Client: The target is an MmcQ/YjbR family DNA-binding protein from Alphaproteobacteria.

Target sequence: MKQETNEHIRALALSFDGVSEVDHWGRPAFRTKKRMFAVMRPDGLWLYLPDERKEFLFEADPKAFVKYLWGKHPELLVQPERVSKKELAALLQEAYDAARPSLKTGPAPRTSVAKRQG

Starting binder: QEEEEPEEGSELIFMVTDKNNNELVGKRNKDGSVAVRYTEKQRHRVVTFSKKRAKKLSKDIPRLVALSRRAKQGDPTALKEARKIFRKMKKANQ

The two are predicted to dock like this:
Amino acid sequence: MKQETNEHIRALALSFDGVSEVDHWGRPAFRTKKRMFAVMRPDGLWLYLPDERKEFLFEADPKAFVKYLWGKHPELLVQPERVSKKELAALLQEAYDAARPSLKTGPAPRTSVAKRQG
Amino acid sequence: QEEEEPEEGSELIFMVTDKNNNELVGKRNKDGSVAVRYTEKQRHRVVTFSKKRAKKLSKDIPRLVALSRRAKQGDPTALKEARKIFRKMKKANQ
Repeated sequence: MKQETNEHIRALALSFDGVSEVDHWGRPAFRTKKRMFAVMRPDGLWLYLPDERKEFLFEADPKAFVKYLWGKHPELLVQPERVSKKELAALLQEAYDAARPSLKTGPAPRTSVAKRQG
Repeated sequence: QEEEEPEEGSELIFMVTDKNNNELVGKRNKDGSVAVRYTEKQRHRVVTFSKKRAKKLSKDIPRLVALSRRAKQGDPTALKEARKIFRKMKKANQ
């Protein structure tokens, strides 16, 4: 990916609340306290999304949403040059939302649920 | 099934890629084991060499580090050479 695109994605990911940058096999990755949601790979932007959502994207635009095989499991690689900056930001937000800790784990009895989740 | 979460405290030791994004990437874990992520038949896989087995590979790992440097400098043959070394490492691990 181009340096400008990498800088844009990095800035967007780090703008989300509670996000840190980590290393994923030599590539920049972004995580919440719960899990990793994005990896900047040379062959595309890996995003953590539900399987049903990934299947929709693969079918909708297979040139923009490429399969990346982890063993036999298809993972999503977004091609940043084949989507608008607005769409890229929306997808990154969607991955972050899927990966962040539950904010609705309130105190009573919802605090007990939060302990099971964390 | 899913991409693995990052492991805290691991140290990247080599990364060899080609223009088609095939890869051979190694890291040393806190426990002294060496994990290698690689492309095979268009799939990504990992193999882990225990601390004890990683010590027996003392001459192979520096060669992979050197190939990692050559790959960064644009040597297009680096991954092919690294794969030869890695195949021998895998056979010795069986």

Consultant: All structures and binding effects here are computational predictions, not experimental measurements.

Client: What happens when the binder gets E23R and H44N?

Consultant: The pair is strongly disfavored by the calculation, and no reliable pose emerges. Binder Glu23 originally forms salt bridges with target Arg27 and Arg41, which an arginine would probably repel. Binder His44 rests against target Tyr68 and Trp70, and asparagine lacks its ring. Either change could be responsible.

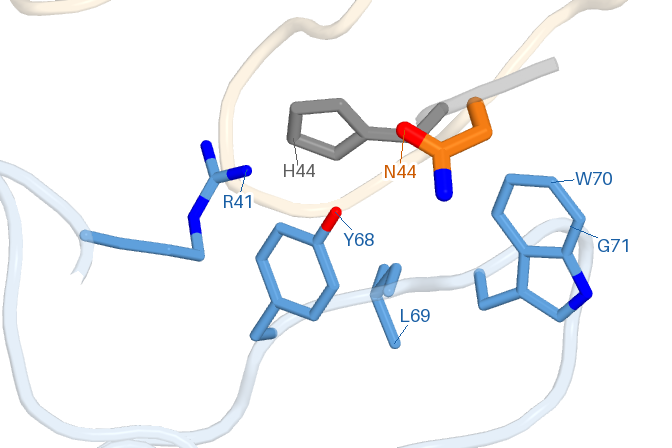
H44N overlaid on the parent pose near target Tyr68 and Trp70, with the old side chain gray, the new one orange and target residues blue. These views use one predicted model apiece and draw its polar contacts as dashes; the text counts only contacts that most of the models share.

Client: What about V25W, in the binder's second strand?

Consultant: It is predicted to weaken binding sharply. Binder Val25 lies against target Trp25, whereas the mutant has no dependable placement. Several binder side chains already gather around that target ring, so a bulky tryptophan may not fit.

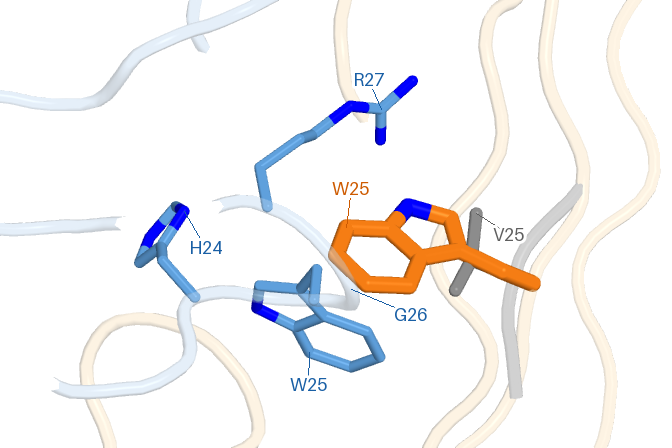
V25W overlaid on the parent pose beside target His24, Trp25 and Gly26.

Client: And H44W, in the fourth strand?

Consultant: The calculation disfavors it. Tryptophan keeps histidine's contacts with target Tyr68 and Trp70 and reaches Arg41. However, its backbone pairs only with target Leu69, losing Gly71, and binder Arg37 loses its hydrogen bond to Tyr68. The larger ring may disturb the strand pairing.

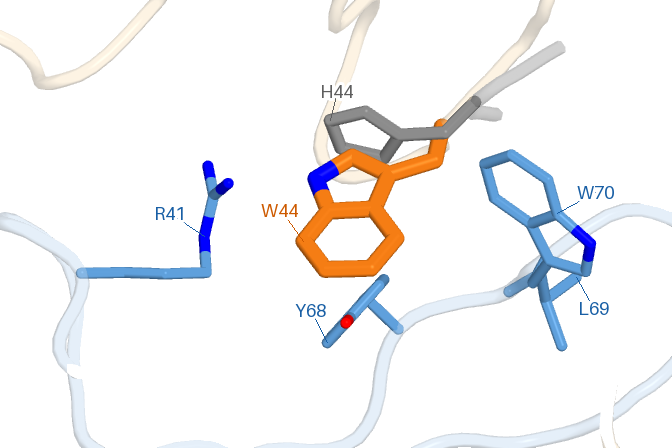
H44W with target Arg41, Tyr68, Leu69 and Trp70.

Client: How does Q1S with K27F fare?

Consultant: Predicted binding is much weaker, with no convincing pose. Binder Gln1 only grazes the target, while Lys27 lies along target Trp25. That makes the rigid phenylalanine the likelier problem, though the pair doesn't prove it.

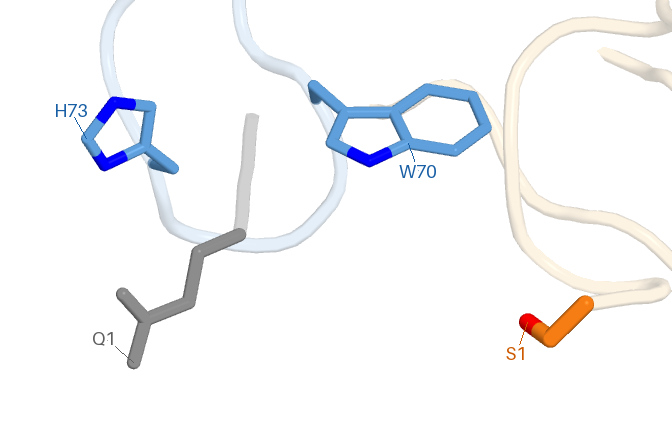
Q1S overlaid on the parent pose near target Trp70 and His73.

Client: What do R37L and Q42E do together?

Consultant: They are predicted to strengthen binding, so this mutant becomes the parent sequence. In the binder's third strand, Arg37 touches target Trp25 and Trp70 and hydrogen-bonds to Tyr68, but sits near the like-charged Arg41. Leucine gives up the hydrogen bond, keeps both tryptophan contacts and presumably relieves the repulsion. Binder position 42 only brushes target Leu69 before and after, although its contribution can't be excluded.

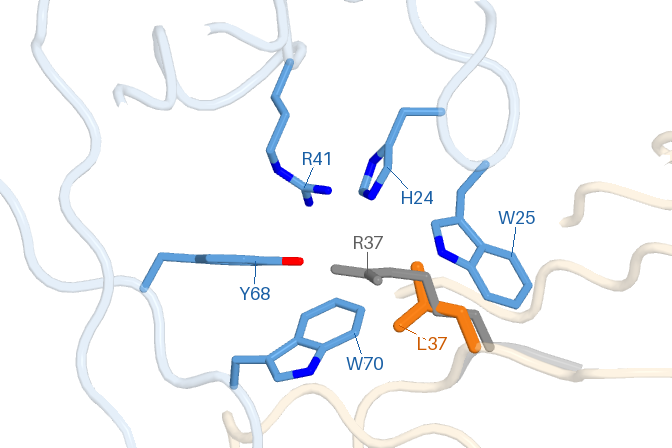
R37L among target Trp25, Arg41, Tyr68 and Trp70.

Client: What about L12E, in the first strand?

Consultant: It is heavily disfavored by the calculation. Binder Leu12 covers target Trp25 and Gly26, while glutamate leaves the tryptophan and hardly reaches Gly26. A charged group is probably a poor substitute on this nonpolar patch.

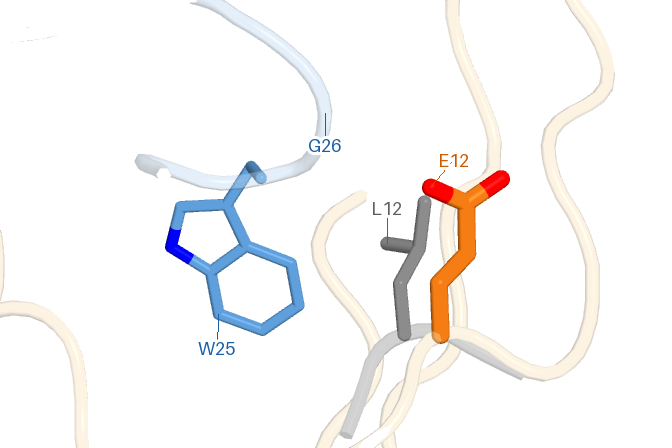
L12E beside target Trp25 and Gly26.

Client: Suppose we combine Q1R and L37A.

Consultant: Binding is predicted to weaken. In the current parent sequence, Gln1 hydrogen-bonds to target Asp51 and touches His73, but arginine finds no lasting partner. At binder position 37, alanine keeps target Trp25 and loses Trp70, apparently being too short to span both. Either loss could matter.

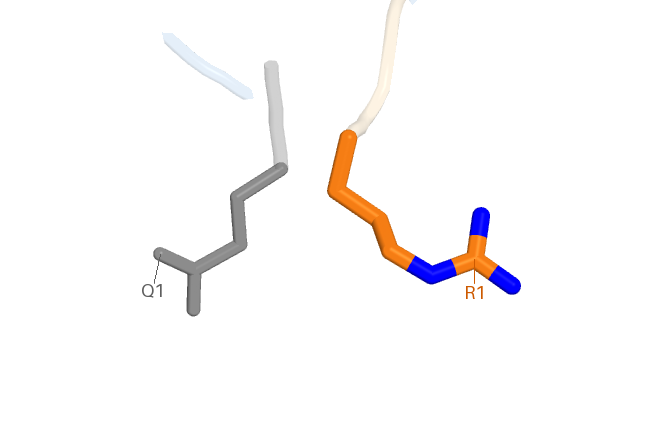
Q1R with the old binder overlaid on the new pose and no target residue near enough to show.

Client: And P6K with N21W?

Consultant: This combination is disfavored by the calculation. Binder Pro6 rests on target His24, whereas lysine makes no consistent contact, and neighboring Glu5 loses its links to target Arg31 and Met36. Tryptophan at binder position 21 keeps target Asp43 and adds Pro42. Removing proline may loosen the binder's N-terminal loop, but the two effects aren't separated.

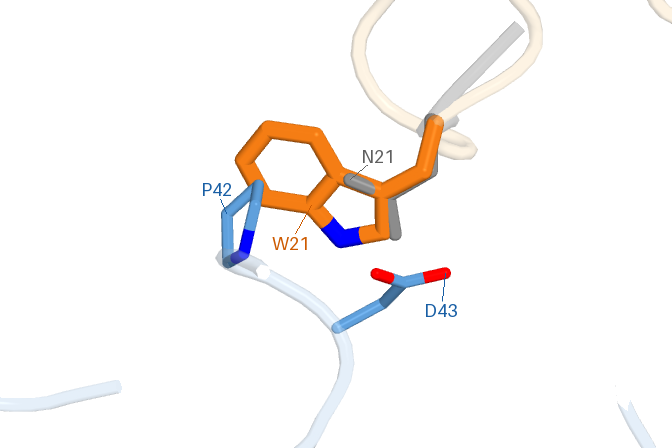
N21W next to target Pro42 and Asp43.

Client: What does E5M do alone?

Consultant: Predicted binding is essentially unchanged, and the parent sequence stays. Binder Glu5 has a salt bridge to target Arg31 and a hydrogen bond to the Met36 backbone. Methionine holds no stable contact, and the pose moves. The contacts don't explain why those losses cost so little.

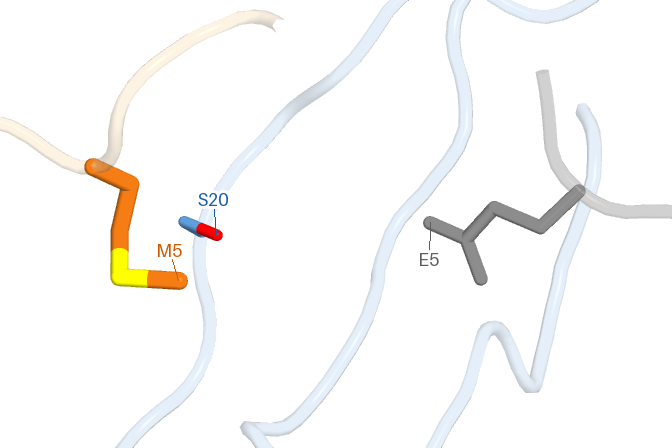
E5M near target Ser20, with the old binder overlaid on the new pose.

Client: How about P6S and L37F?

Consultant: Together they are predicted to weaken binding greatly, leaving no trustworthy pose. Binder Pro6's contact with target His24 and Leu37's fit against Trp25 and Trp70 are both at stake. Serine could make the loop floppier, and phenylalanine could crowd the tryptophans.

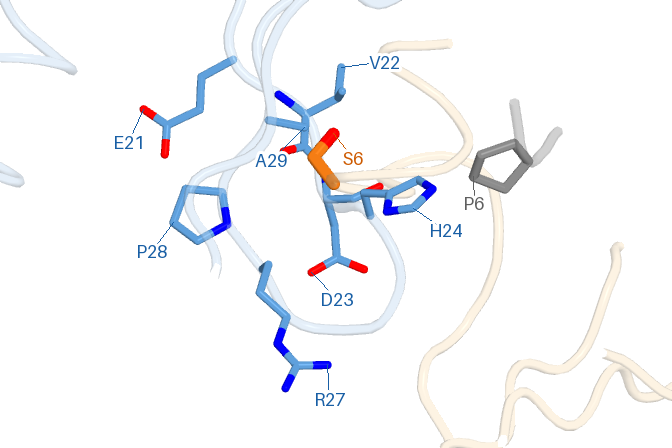
P6S overlaid on the parent pose near target Val22, Asp23 and His24.

Client: What happens with E3L, in the N-terminal loop?

Consultant: The calculation favors it, and it joins R37L and Q42E in the parent sequence. Beforehand, binder Glu3 only skims target Arg35 and Trp70. Leucine nestles among target His24, Met36, Trp46 and Trp70, and its backbone hydrogen-bonds to Glu75. Binder Glu4 and Glu23 also gain hydrogen bonds, to target His24 and Tyr68 respectively. A nonpolar side chain seems to suit this largely aromatic pocket and anchor the loop.

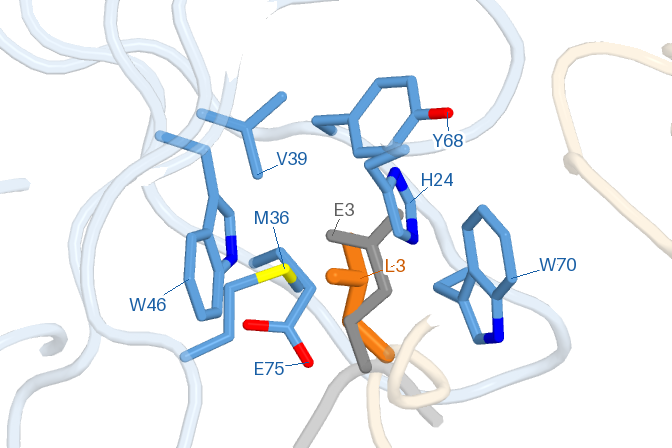
E3L surrounded by target His24, Met36, Trp46, Trp70 and Glu75.

Client: And N21R, in the second strand?

Consultant: Weaker binding is predicted. Binder Asn21 touches target Asp43, and arginine adds a salt bridge to it. Meanwhile, binder Glu5 loses its bridge to target Arg35 and its hydrogen bond to Met36. The local gain may be offset by the rearranged loop, though the contacts give no clear cause.

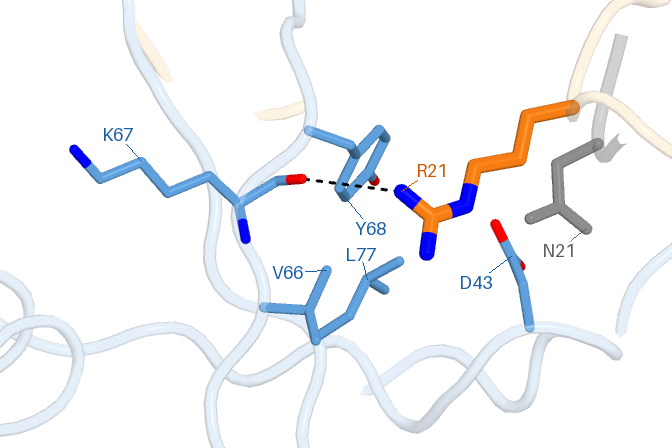
N21R with target Asp43, Lys67 and Tyr68.

Client: What about E4I?

Consultant: It is disfavored by the calculation. Like glutamate, isoleucine touches target Trp70 and bonds through its backbone to His24, and it adds a backbone bond to Trp25. However, binder Glu5 leaves target Arg35, and Pro6 moves from target Val22 to His24 and Trp25. The branched side chain may push the loop into a less suitable position.

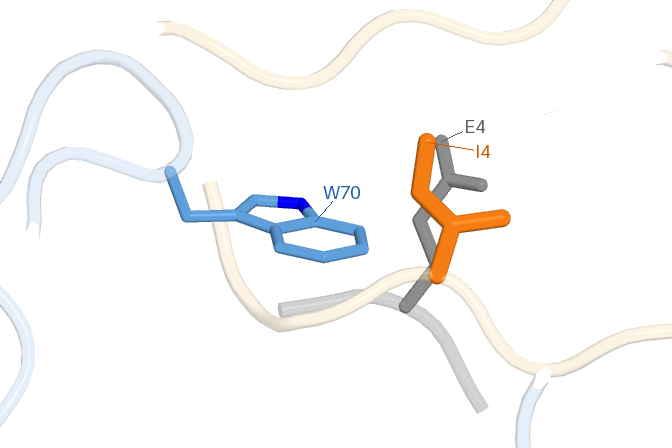
E4I beside target Trp70.

Client: How do E2P and L3N turn out?

Consultant: The pair is predicted to weaken binding. Proline touches target Trp70 and Glu75 but loses binder Glu2's backbone hydrogen bond to Trp70. Asparagine retains target Met36 and Trp46, giving up Leu3's contacts with His24, Trp70 and Glu75. That fits a pocket preferring nonpolar groups, although proline may share the blame.

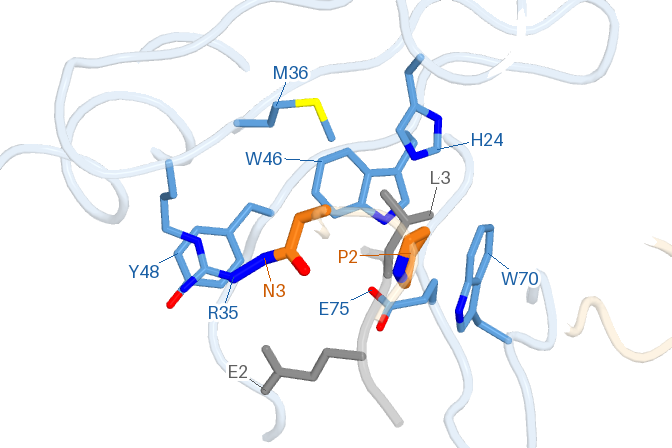
L3N and E2P near target His24, Met36, Trp46, Trp70 and Glu75.

Client: What does L37F do by itself?

Consultant: The calculation strongly disfavors it. Phenylalanine keeps leucine's contacts with target Trp25 and Trp70 and adds His24, while binder Glu5 and Pro6 lose target Arg35 and Val22 respectively. The wide ring probably fits badly despite touching more, which could also account for the earlier result with P6S.

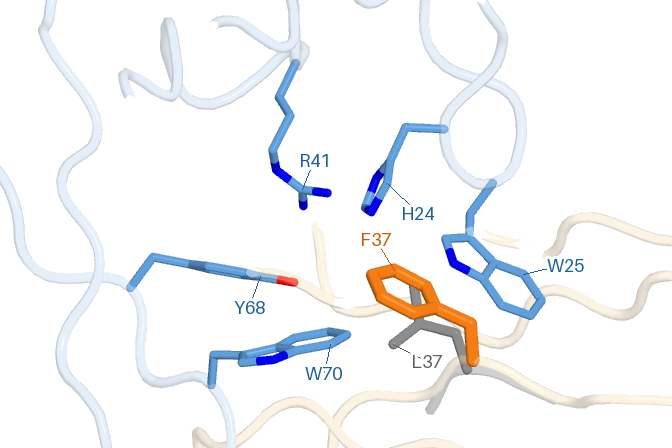
L37F among target His24, Trp25, Tyr68 and Trp70.

Client: And V25I with R43T?

Consultant: The calculation is about neutral, so neither is kept. Isoleucine touches target Trp25 just as valine does. At binder position 43, threonine loses arginine's contact with target Lys72, keeps Leu69 and the hydrogen bond to the Gly71 backbone, and adds one to the Leu69 backbone. Binder Glu23 and His44 lose hydrogen bonds to target Tyr68, so gains and losses may cancel.

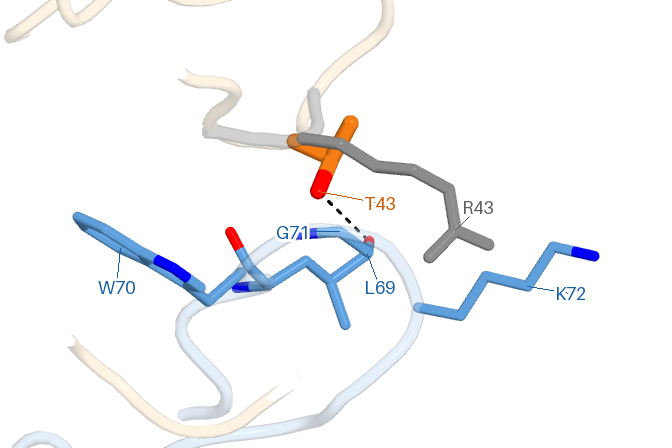
R43T alongside target Leu69, Trp70, Gly71 and Lys72.

Client: What about E4R with L12Y?

Consultant: A large drop in binding is predicted. Arginine keeps binder Glu4's backbone bond to target His24 but loses Trp70. Tyrosine, replacing Leu12, still touches target Trp25 and adds hydrogen bonds to Asp23 and the Trp25 and Gly26 backbone. Binder Glu5 again leaves target Arg35. A positive charge near the target's arginines or a bulky polar ring could be at fault.

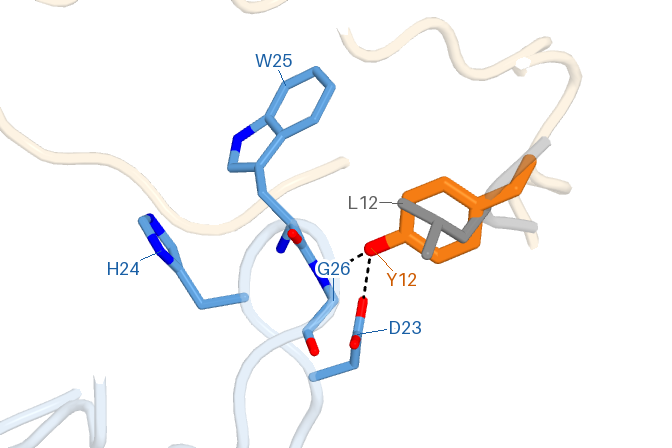
L12Y beside target Asp23, His24, Trp25 and Gly26.

Client: Which design comes out best overall?

Consultant: The one carrying E3L, R37L and Q42E, which is predicted to bind more strongly than the starting design, with a confidently modelled interface.

Final binder: QELEEPEEGSELIFMVTDKNNNELVGKRNKDGSVAVLYTEKERHRVVTFSKKRAKKLSKDIPRLVALSRRAKQGDPTALKEARKIFRKMKKANQ

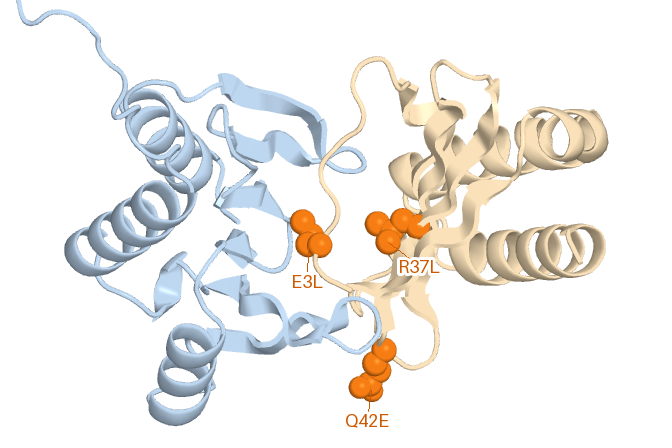
The final complex, with the target pale blue, the binder pale orange and the mutated side chains as orange spheres.

Client: What does this target want from a binder?

Consultant: The predictions favor moderately sized nonpolar side chains around target Trp25 and Trp70. On the binder, that means Leu3 in the pocket lined by target His24, Met36, Trp46 and Trp70, Leu37 and Val46 against both Trp25 and Trp70, and Leu12 and Val25 on Trp25. Isoleucine appears tolerable at position 25.

Around that core, they favor keeping binder Glu23 opposite target Arg27 and Arg41, and His44 pairing through its backbone with target Leu69 and Gly71. Binder Glu4 is worth retaining, as are probably Pro6 and Lys27, though those two are only changed in pairs. Positions 5 and 43 look more forgiving.

The calculation argues against large aromatic rings at binder positions 25, 37 and 44, glutamate at 12 and, less directly, positive charge near target Arg41. An added salt bridge or extra packing is not enough by itself, since several mutants gain contacts yet are predicted to bind more weakly.